The target is L-threonylcarbamoyladenylate synthase from a Marinimicrobia bacterium.

Target sequence: MIYPATDQYINLANDALENGEVIVYPTDTLYGFGVDATNTDAIHKLNRLKGRIQPLSIVLESVEHLHDFAEFGREIESQMNELFPGRYTALLPAKESDLSPFVQNGSPKIGVRIPDHFFPVKLVKLLGKPIITTSINRHGNDPLNDVTQVEIDFPNVDIFEDSNHSPSKGSTIIDFSSSPPIIVRDGDGPYPL

Starting minibinder: MKTKSEARREFRERFREILEEFREDYEELREESGDGDDFELFDEAYDDFMEKFEKLEREYERQ

In silico complex, binder last:
Amino acid sequence: MIYPATDQYINLANDALENGEVIVYPTDTLYGFGVDATNTDAIHKLNRLKGRIQPLSIVLESVEHLHDFAEFGREIESQMNELFPGRYTALLPAKESDLSPFVQNGSPKIGVRIPDHFFPVKLVKLLGKPIITTSINRHGNDPLNDVTQVEIDFPNVDIFEDSNHSPSKGSTIIDFSSSPPIIVRDGDGPYPL
Amino acid sequence: MKTKSEARREFRERFREILEEFREDYEELREESGDGDDFELFDEAYDDFMEKFEKLEREYERQ
Repeated sequence: MIYPATDQYINLANDALENGEVIVYPTDTLYGFGVDATNTDAIHKLNRLKGRIQPLSIVLESVEHLHDFAEFGREIESQMNELFPGRYTALLPAKESDLSPFVQNGSPKIGVRIPDHFFPVKLVKLLGKPIITTSINRHGNDPLNDVTQVEIDFPNVDIFEDSNHSPSKGSTIIDFSSSPPIIVRDGDGPYPL
Repeated sequence: MKTKSEARREFRERFREILEEFREDYEELREESGDGDDFELFDEAYDDFMEKFEKLEREYERQ
């Protein structure tokens, strides 16, 4: 089913996540698959759906919550406040947390986003837990960003559509576990700032 | 007696080993089947991987 990504329908998205379901939701870059990042069974559904096991990124509400999942000092925190909310994925040294081990899949790093988009950020607030974000594709295929094609390829996943969604080449990925930081992917967000 | 830090490192190392076994198993299944259903092949390898991971998780929780 395709629903508007609005306040009227956000409780449907939250209910799906609480029930361990996979959803499709908009960001300030590409649409993404989402599951509760603390729910290992939900992540297994996602991995089987994508045909792939890989480290996954999480959506957080704010830079303050970043300290629950990652280790970093004042200079990196200042940069996080400049990047977020925005079209970036930050890779940071991970710390022990309530996240499923299938978020990191053995990586010592955690990928985080705080999108400049109300729907995923409000959804994290409602759920009270981080939400997975990953591209909408099976392994070997290019990411989808058209909800009509997403419904065709993934007919059993609820889709939350933003009528104002723009084309995107994805988030800019920066690895802050290195000094100096490394640009992993040149996406929508300009870097350096 | 292991420290918590050493136990965490060993868990991550064992997890990576099991994940690599999964990748090898899945690739071998794909090569043997030719044009087999990719979803079924992934699920077959994934079931074995899940069993190994659940055993590892229980061992780690006992430490």

All structures and outcomes described here were computed, and none was measured in an experiment.

## Step 1: Positions 15 and 16

The pair p.Phe15Thr/p.Arg16Ser was predicted to destabilize the complex relative to the parent, the best design so far. In the binder's first helix, Phe15 had rested against target Phe102, Asn105 and Gly106, while Arg16 hydrogen-bonded to the Gly106 backbone. The variant could not be placed reliably. The shorter side chains may have fallen short of this surface, though their effects could not be separated.

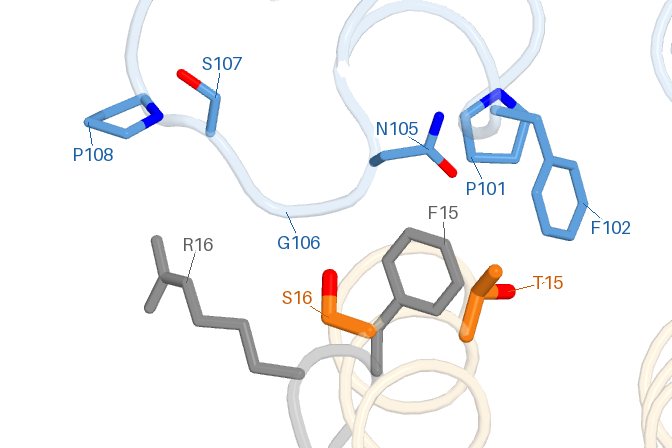
The site of p.Phe15Thr/p.Arg16Ser near target Phe102, Asn105 and Gly106, with old side chains gray, new ones orange and target residues blue. The close-ups each come from a single predicted structure, whose polar contacts are dashed; the text follows the consensus of the predictions, so the two can differ.

## Step 2: Positions 22 and 46

Strong destabilization was predicted for p.Phe22Ile/p.Tyr46Ile. Both binder rings had touched target Ile53, and Tyr46, in the second helix, also lay against target His44, Asn47 and Arg48, hydrogen-bonding to the first two. Isoleucine offers neither a flat ring nor a hydroxyl, which may explain why no dependable binding mode emerged.

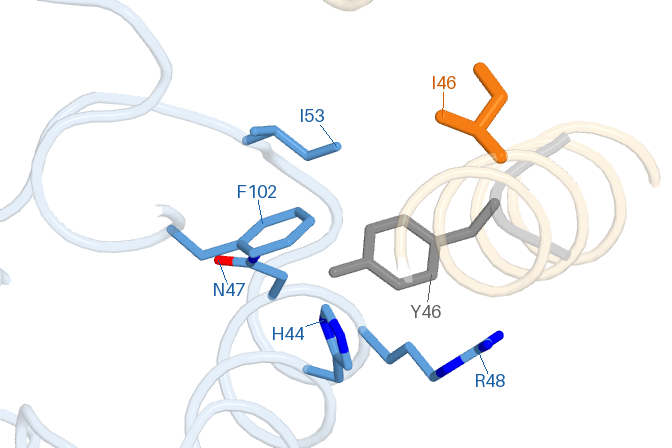
The p.Tyr46Ile substitution, overlaid on the parent's pose, near target His44, Asn47, Arg48 and Ile53.

## Step 3: Position 53

The substitution p.Phe53Ser was predicted to stabilize the complex, and the variant became the parent. Binder Phe53, in the second helix, had contacted target Pro101 and Phe102, whereas serine kept only Phe102. Elsewhere, binder Phe11 gained contact with target Pro101 and binder Arg12 with target Pro108, although binder Glu54 came close to the like-charged target Asp41. Removing the bulky ring may have let the helices settle more favorably.

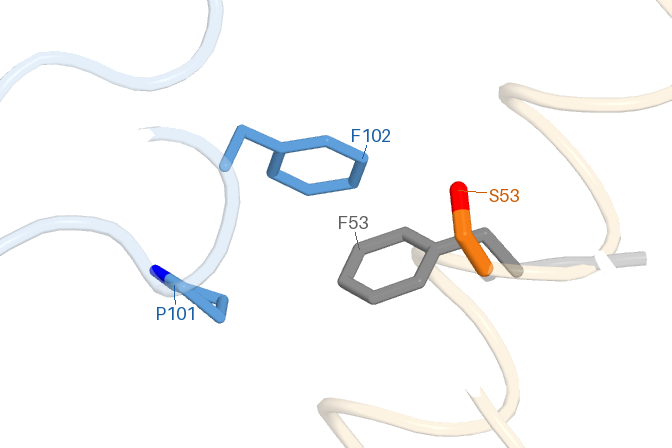
The p.Phe53Ser substitution beside target Pro101 and Phe102.

## Step 4: Position 47

With p.Asp47Glu, the complex was predicted to be less stable. Both acids formed a salt bridge from the second helix to target Arg48, so the contacts did not explain the difference. Glutamate's longer, more flexible side chain may have been costlier to hold in place.

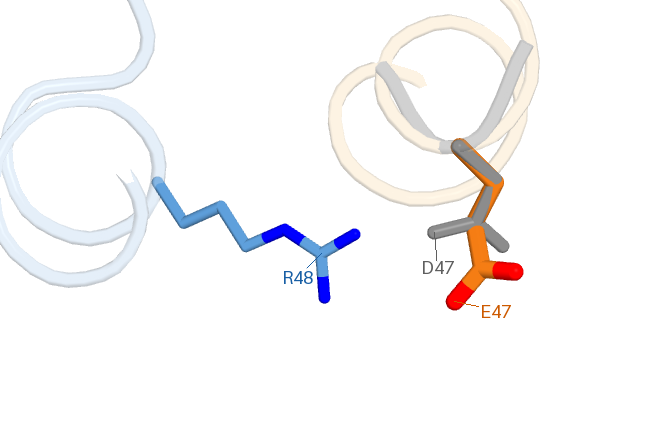
The p.Asp47Glu substitution beside target Arg48.

## Step 5: Position 42

The substitution p.Phe42Tyr was predicted to destabilize the complex greatly. Phe42, in the second helix, had nestled against target Asn47, Arg48, Gly51 and Arg52. Tyrosine kept those contacts and added hydrogen bonds to the Asn47 and Arg52 backbone, while binder Asp37 gained one to target His139. The contacts thus gave no reason for the loss, although the hydroxyl may have crowded the site or been costly to strip of water.

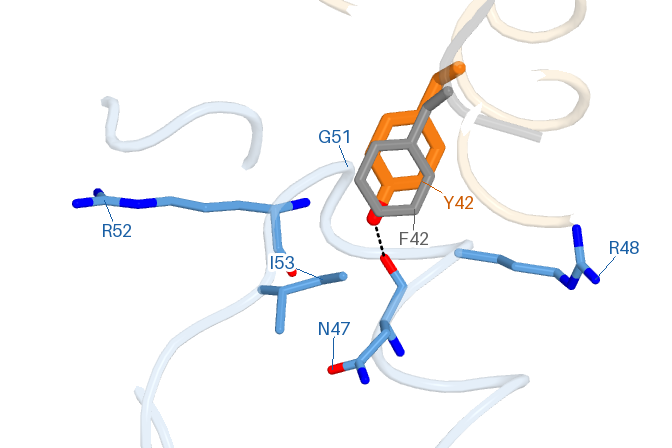
The p.Phe42Tyr substitution among target Asn47, Arg48, Gly51 and Arg52.

## Step 6: Positions 15 and 54

Together, p.Phe15Gln/p.Glu54Lys lowered the predicted stability. Gln15 hydrogen-bonded to the backbone of target Pro101 and Gly106 but gave up the ring's contact with Phe102. In the second helix, Glu54 had hydrogen-bonded to target His44 and touched Phe102, while Lys54 found no lasting partner. Binder Arg12 also lost target Pro108, binder Glu57 shifted from target Pro101 to Phe102, and binder Arg8 touched target Glu96. The new bonds and the relief from target Asp41 apparently did not repay the losses.

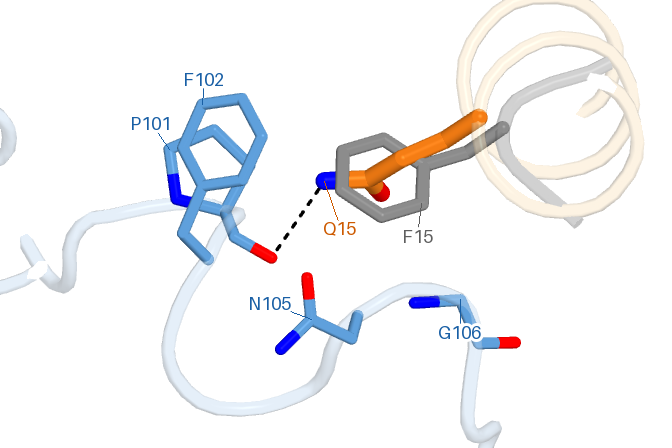
The p.Phe15Gln substitution near target Pro101, Phe102, Asn105 and Gly106.

## Step 7: Position 42

A large drop in predicted stability followed p.Phe42His, and the binder's position became uncertain. Histidine is aromatic but smaller and more polar than phenylalanine, so it probably made a poor replacement against target Asn47, Arg48, Gly51 and Arg52.

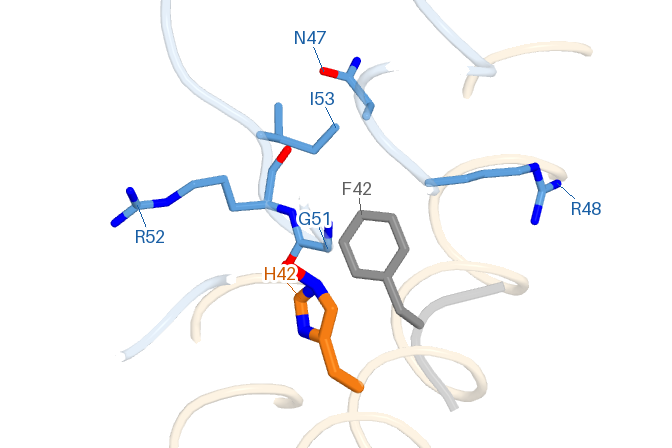
The p.Phe42His substitution among target Asn47, Arg48, Gly51 and Arg52.

## Step 8: Position 42

The substitution p.Phe42Leu was predicted to destabilize the complex severely, with no trustworthy arrangement of the chains. Leucine preserved the nonpolar character, so hydrophobicity alone seemed insufficient. The surface around target Gly51, which has no side chain, may suit a flat ring better than a branched group.

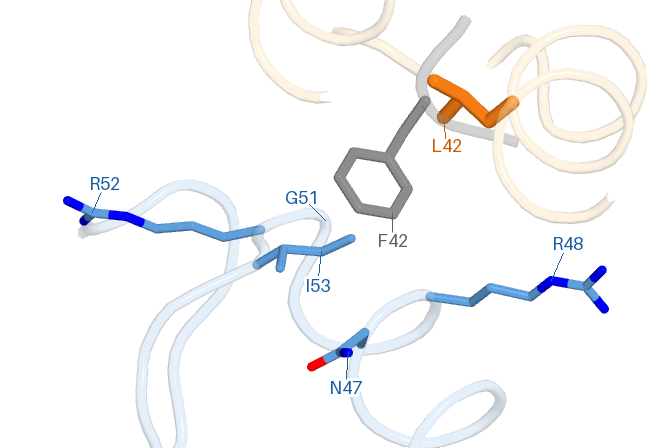
The p.Phe42Leu substitution near target Asn47, Arg48, Gly51 and Arg52.

## Step 9: Position 15

On its own, p.Phe15Glu was predicted to destabilize the complex sharply. No reliable placement was found. A carboxylate prefers water and was presumably ill suited to the uncharged patch of target Phe102, Asn105 and Gly106 that the ring had covered.

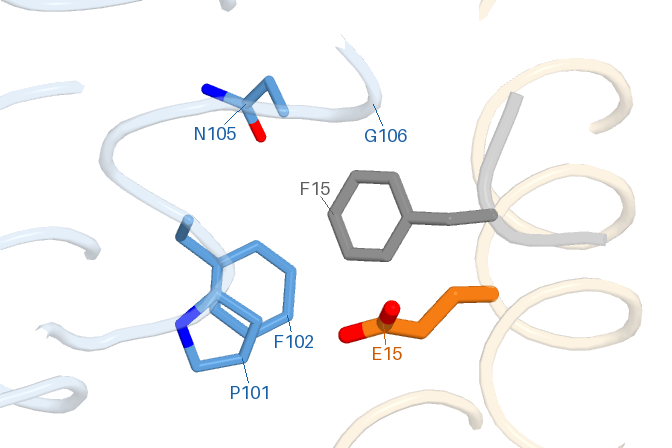
The p.Phe15Glu substitution facing target Phe102, Asn105 and Gly106.

## Step 10: Positions 15 and 60

For p.Phe15His/p.Tyr60Val, the prediction was a less stable complex. His15 retained target Phe102 but lost Asn105 and Gly106. Binder Arg12 also lost target Pro108, and binder Glu54 no longer bonded to target His44 or sat near Asp41. Position 60, late in the second helix, made no persistent contact as either residue. Poorer coverage by the smaller ring at position 15 was a plausible cause, though a contribution from Val60 could not be excluded.

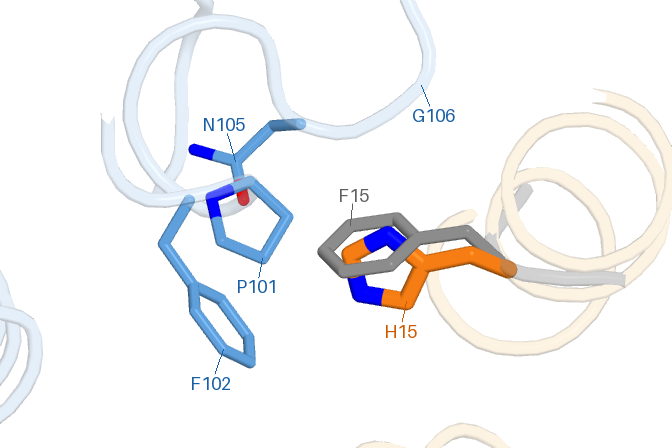
The p.Phe15His substitution near target Phe102, Asn105 and Gly106.

## Step 11: Positions 22 and 54

The combination p.Phe22Arg/p.Glu54Arg was predicted to be highly destabilizing and left the binding mode unresolved. It put a charge where binder Phe22 had met the nonpolar target Ile53, and removed the glutamate that bonded to target His44. Either change could have been responsible.

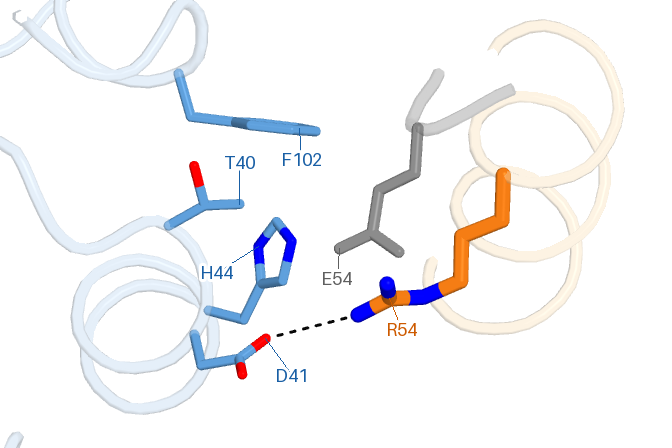
The p.Glu54Arg substitution near target Asp41, His44 and Phe102.

## Step 12: Positions 31 and 50

Predicted stability rose with p.Glu31Arg/p.Met50Val, and both substitutions passed into the new parent. Position 31, in the first helix, had no consistent target contact before or after. In the second helix, Val50 touched target His44 just as Met50 had. The contacts left the gain unexplained: the more rigid valine, the altered surface charge or both may have helped.

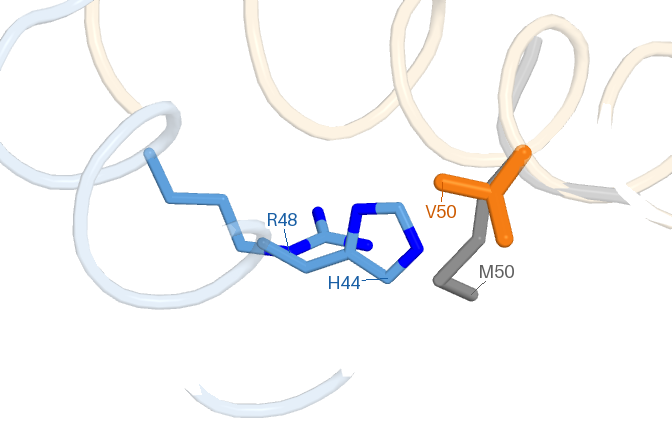
The p.Met50Val substitution near target His44 and Arg48.

## Step 13: Position 54

The substitution p.Glu54Leu was predicted to destabilize the complex. Leucine removed the like-charge pairing with target Asp41, but it also lost the His44 hydrogen bond and the Phe102 contact, and made no steady replacement. Tested alone, it suggested that glutamate's interactions outweighed the nearby repulsion, in keeping with the lysine and arginine variants.

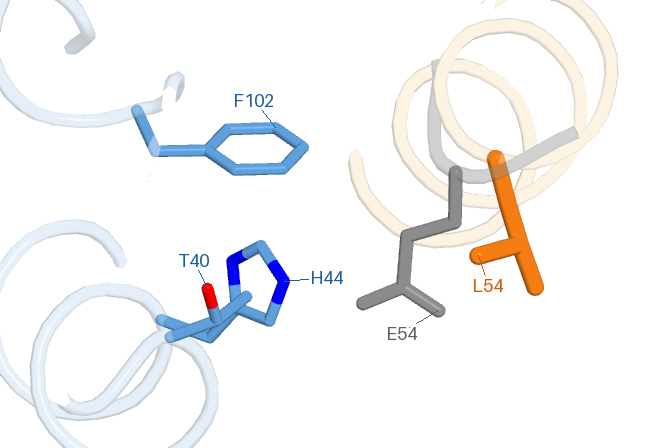
The p.Glu54Leu substitution near target His44 and Phe102.

## Step 14: Position 26

Predicted stability fell steeply with p.Tyr26Lys. Tyr26, in the first helix, had leaned on target His139 and hydrogen-bonded to it, whereas lysine only grazed His139 and Gly51. Binder Asp38 also lost its salt bridge to target Arg138. New contacts from binder Phe39 to target Gly51 and binder Phe42 to target Ile53 did not compensate, suggesting that the tyrosine helped secure this end of the interface.

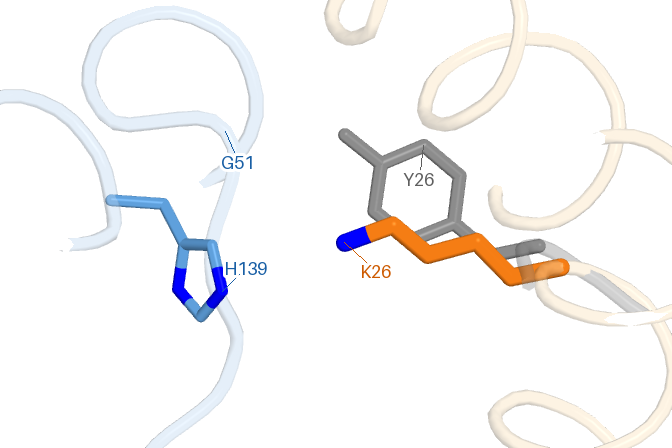
The p.Tyr26Lys substitution near target Gly51 and His139.

## Step 15: Position 42

The substitution p.Phe42Asp was predicted to cause a major destabilization, and the binder could not be positioned with confidence. Although target Arg48 and Arg52 were nearby, a short acid probably could not replace the ring's broad contact. Together with the tyrosine, histidine and leucine variants, this pointed to a need for both phenylalanine's shape and its nonpolar character.

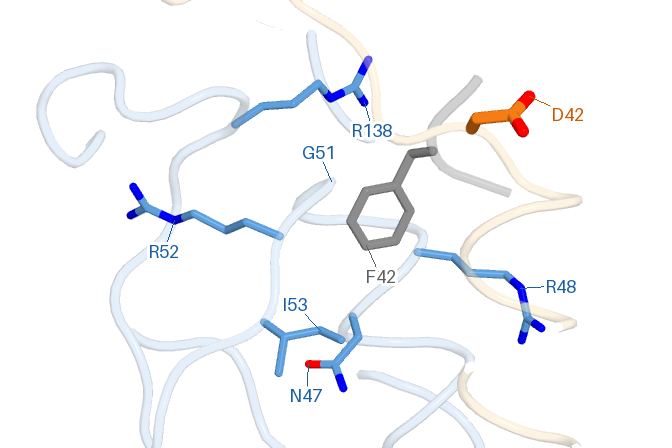
The p.Phe42Asp substitution near target Asn47, Arg48, Gly51 and Arg52.

## Step 16: Position 23

With p.Arg23His, predicted stability was essentially unchanged, and the parent was retained. Both residues only brushed target Ile53 from the first helix, so there was probably little to gain or lose.

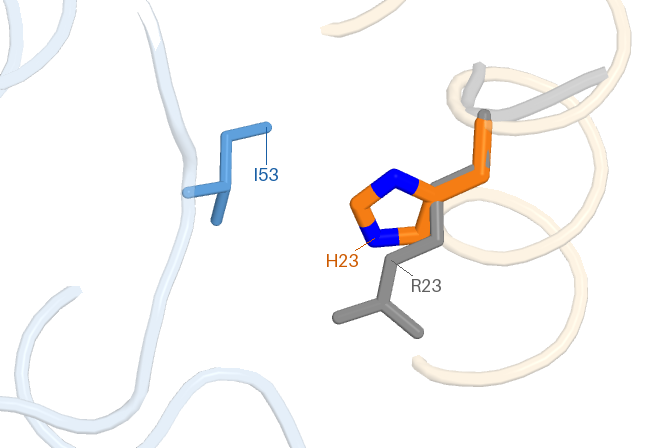
The p.Arg23His substitution beside target Ile53.

## Step 17: Position 61

The substitution p.Glu61Lys was predicted to stabilize the complex and was kept. Neither residue, near the end of the second helix, made sustained contact with the target, so direct contacts could not account for the gain. The charge reversal may have acted through longer-range electrostatics or on the helix itself.

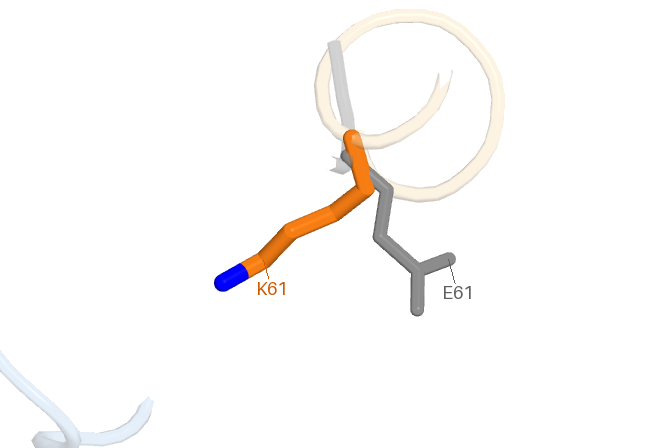
The p.Glu61Lys substitution, with no target residue close enough to be drawn.

## The resulting design

The best design carried p.Glu31Arg/p.Met50Val/p.Phe53Ser/p.Glu61Lys. It was predicted to form a far more stable complex than the starting binder, with a confidently modelled interface.

Final sequence: MKTKSEARREFRERFREILEEFREDYEELRRESGDGDDFELFDEAYDDFVEKSEKLEREYKRQ

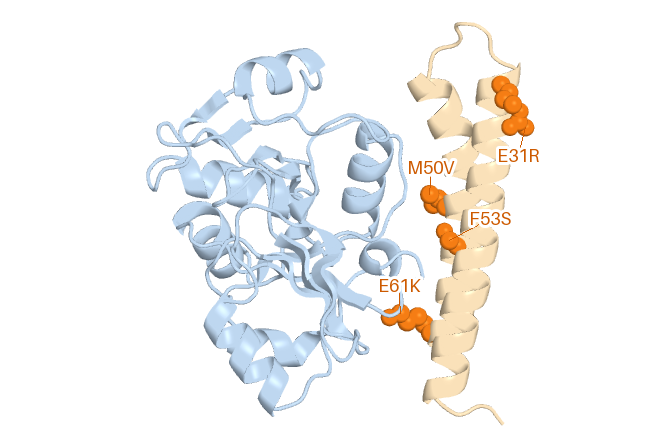
The whole final complex, with the target pale blue, the binder pale orange and the side chains that differ from the start as orange spheres.

## What this target wants

The predictions favored a binder built around aromatic side chains. Binder Phe42, against target Asn47, Arg48, Gly51 and Arg52, tolerated none of the replacements tried. Binder Phe15 was preferred over polar or charged residues at target Phe102, Asn105 and Gly106, and binder Tyr26 over lysine at target His139. Binder Phe22 and Tyr46, both against target Ile53, also appeared worth keeping, although they were changed only in pairs. The same caveat applied to binder Arg16, which bonded to the target Gly106 backbone.

Around these rings, the modelled interface used binder Asp43 and Asp47 to pair with target Arg48, and binder Asp38 to pair with target Arg138. Aspartate was favored over glutamate at binder position 47, and glutamate at position 54, where it reached target His44. Serine was favored over phenylalanine at binder position 53, and valine was accommodated at 50. Two of the retained substitutions, at 31 and 61, replaced acids with bases outside the contact surface.

The predictions argued against putting charges in place of the rings at binder positions 15, 26 and 42, trading ring contacts for extra hydrogen bonds, or relieving a repulsion at the cost of the interactions that came with it.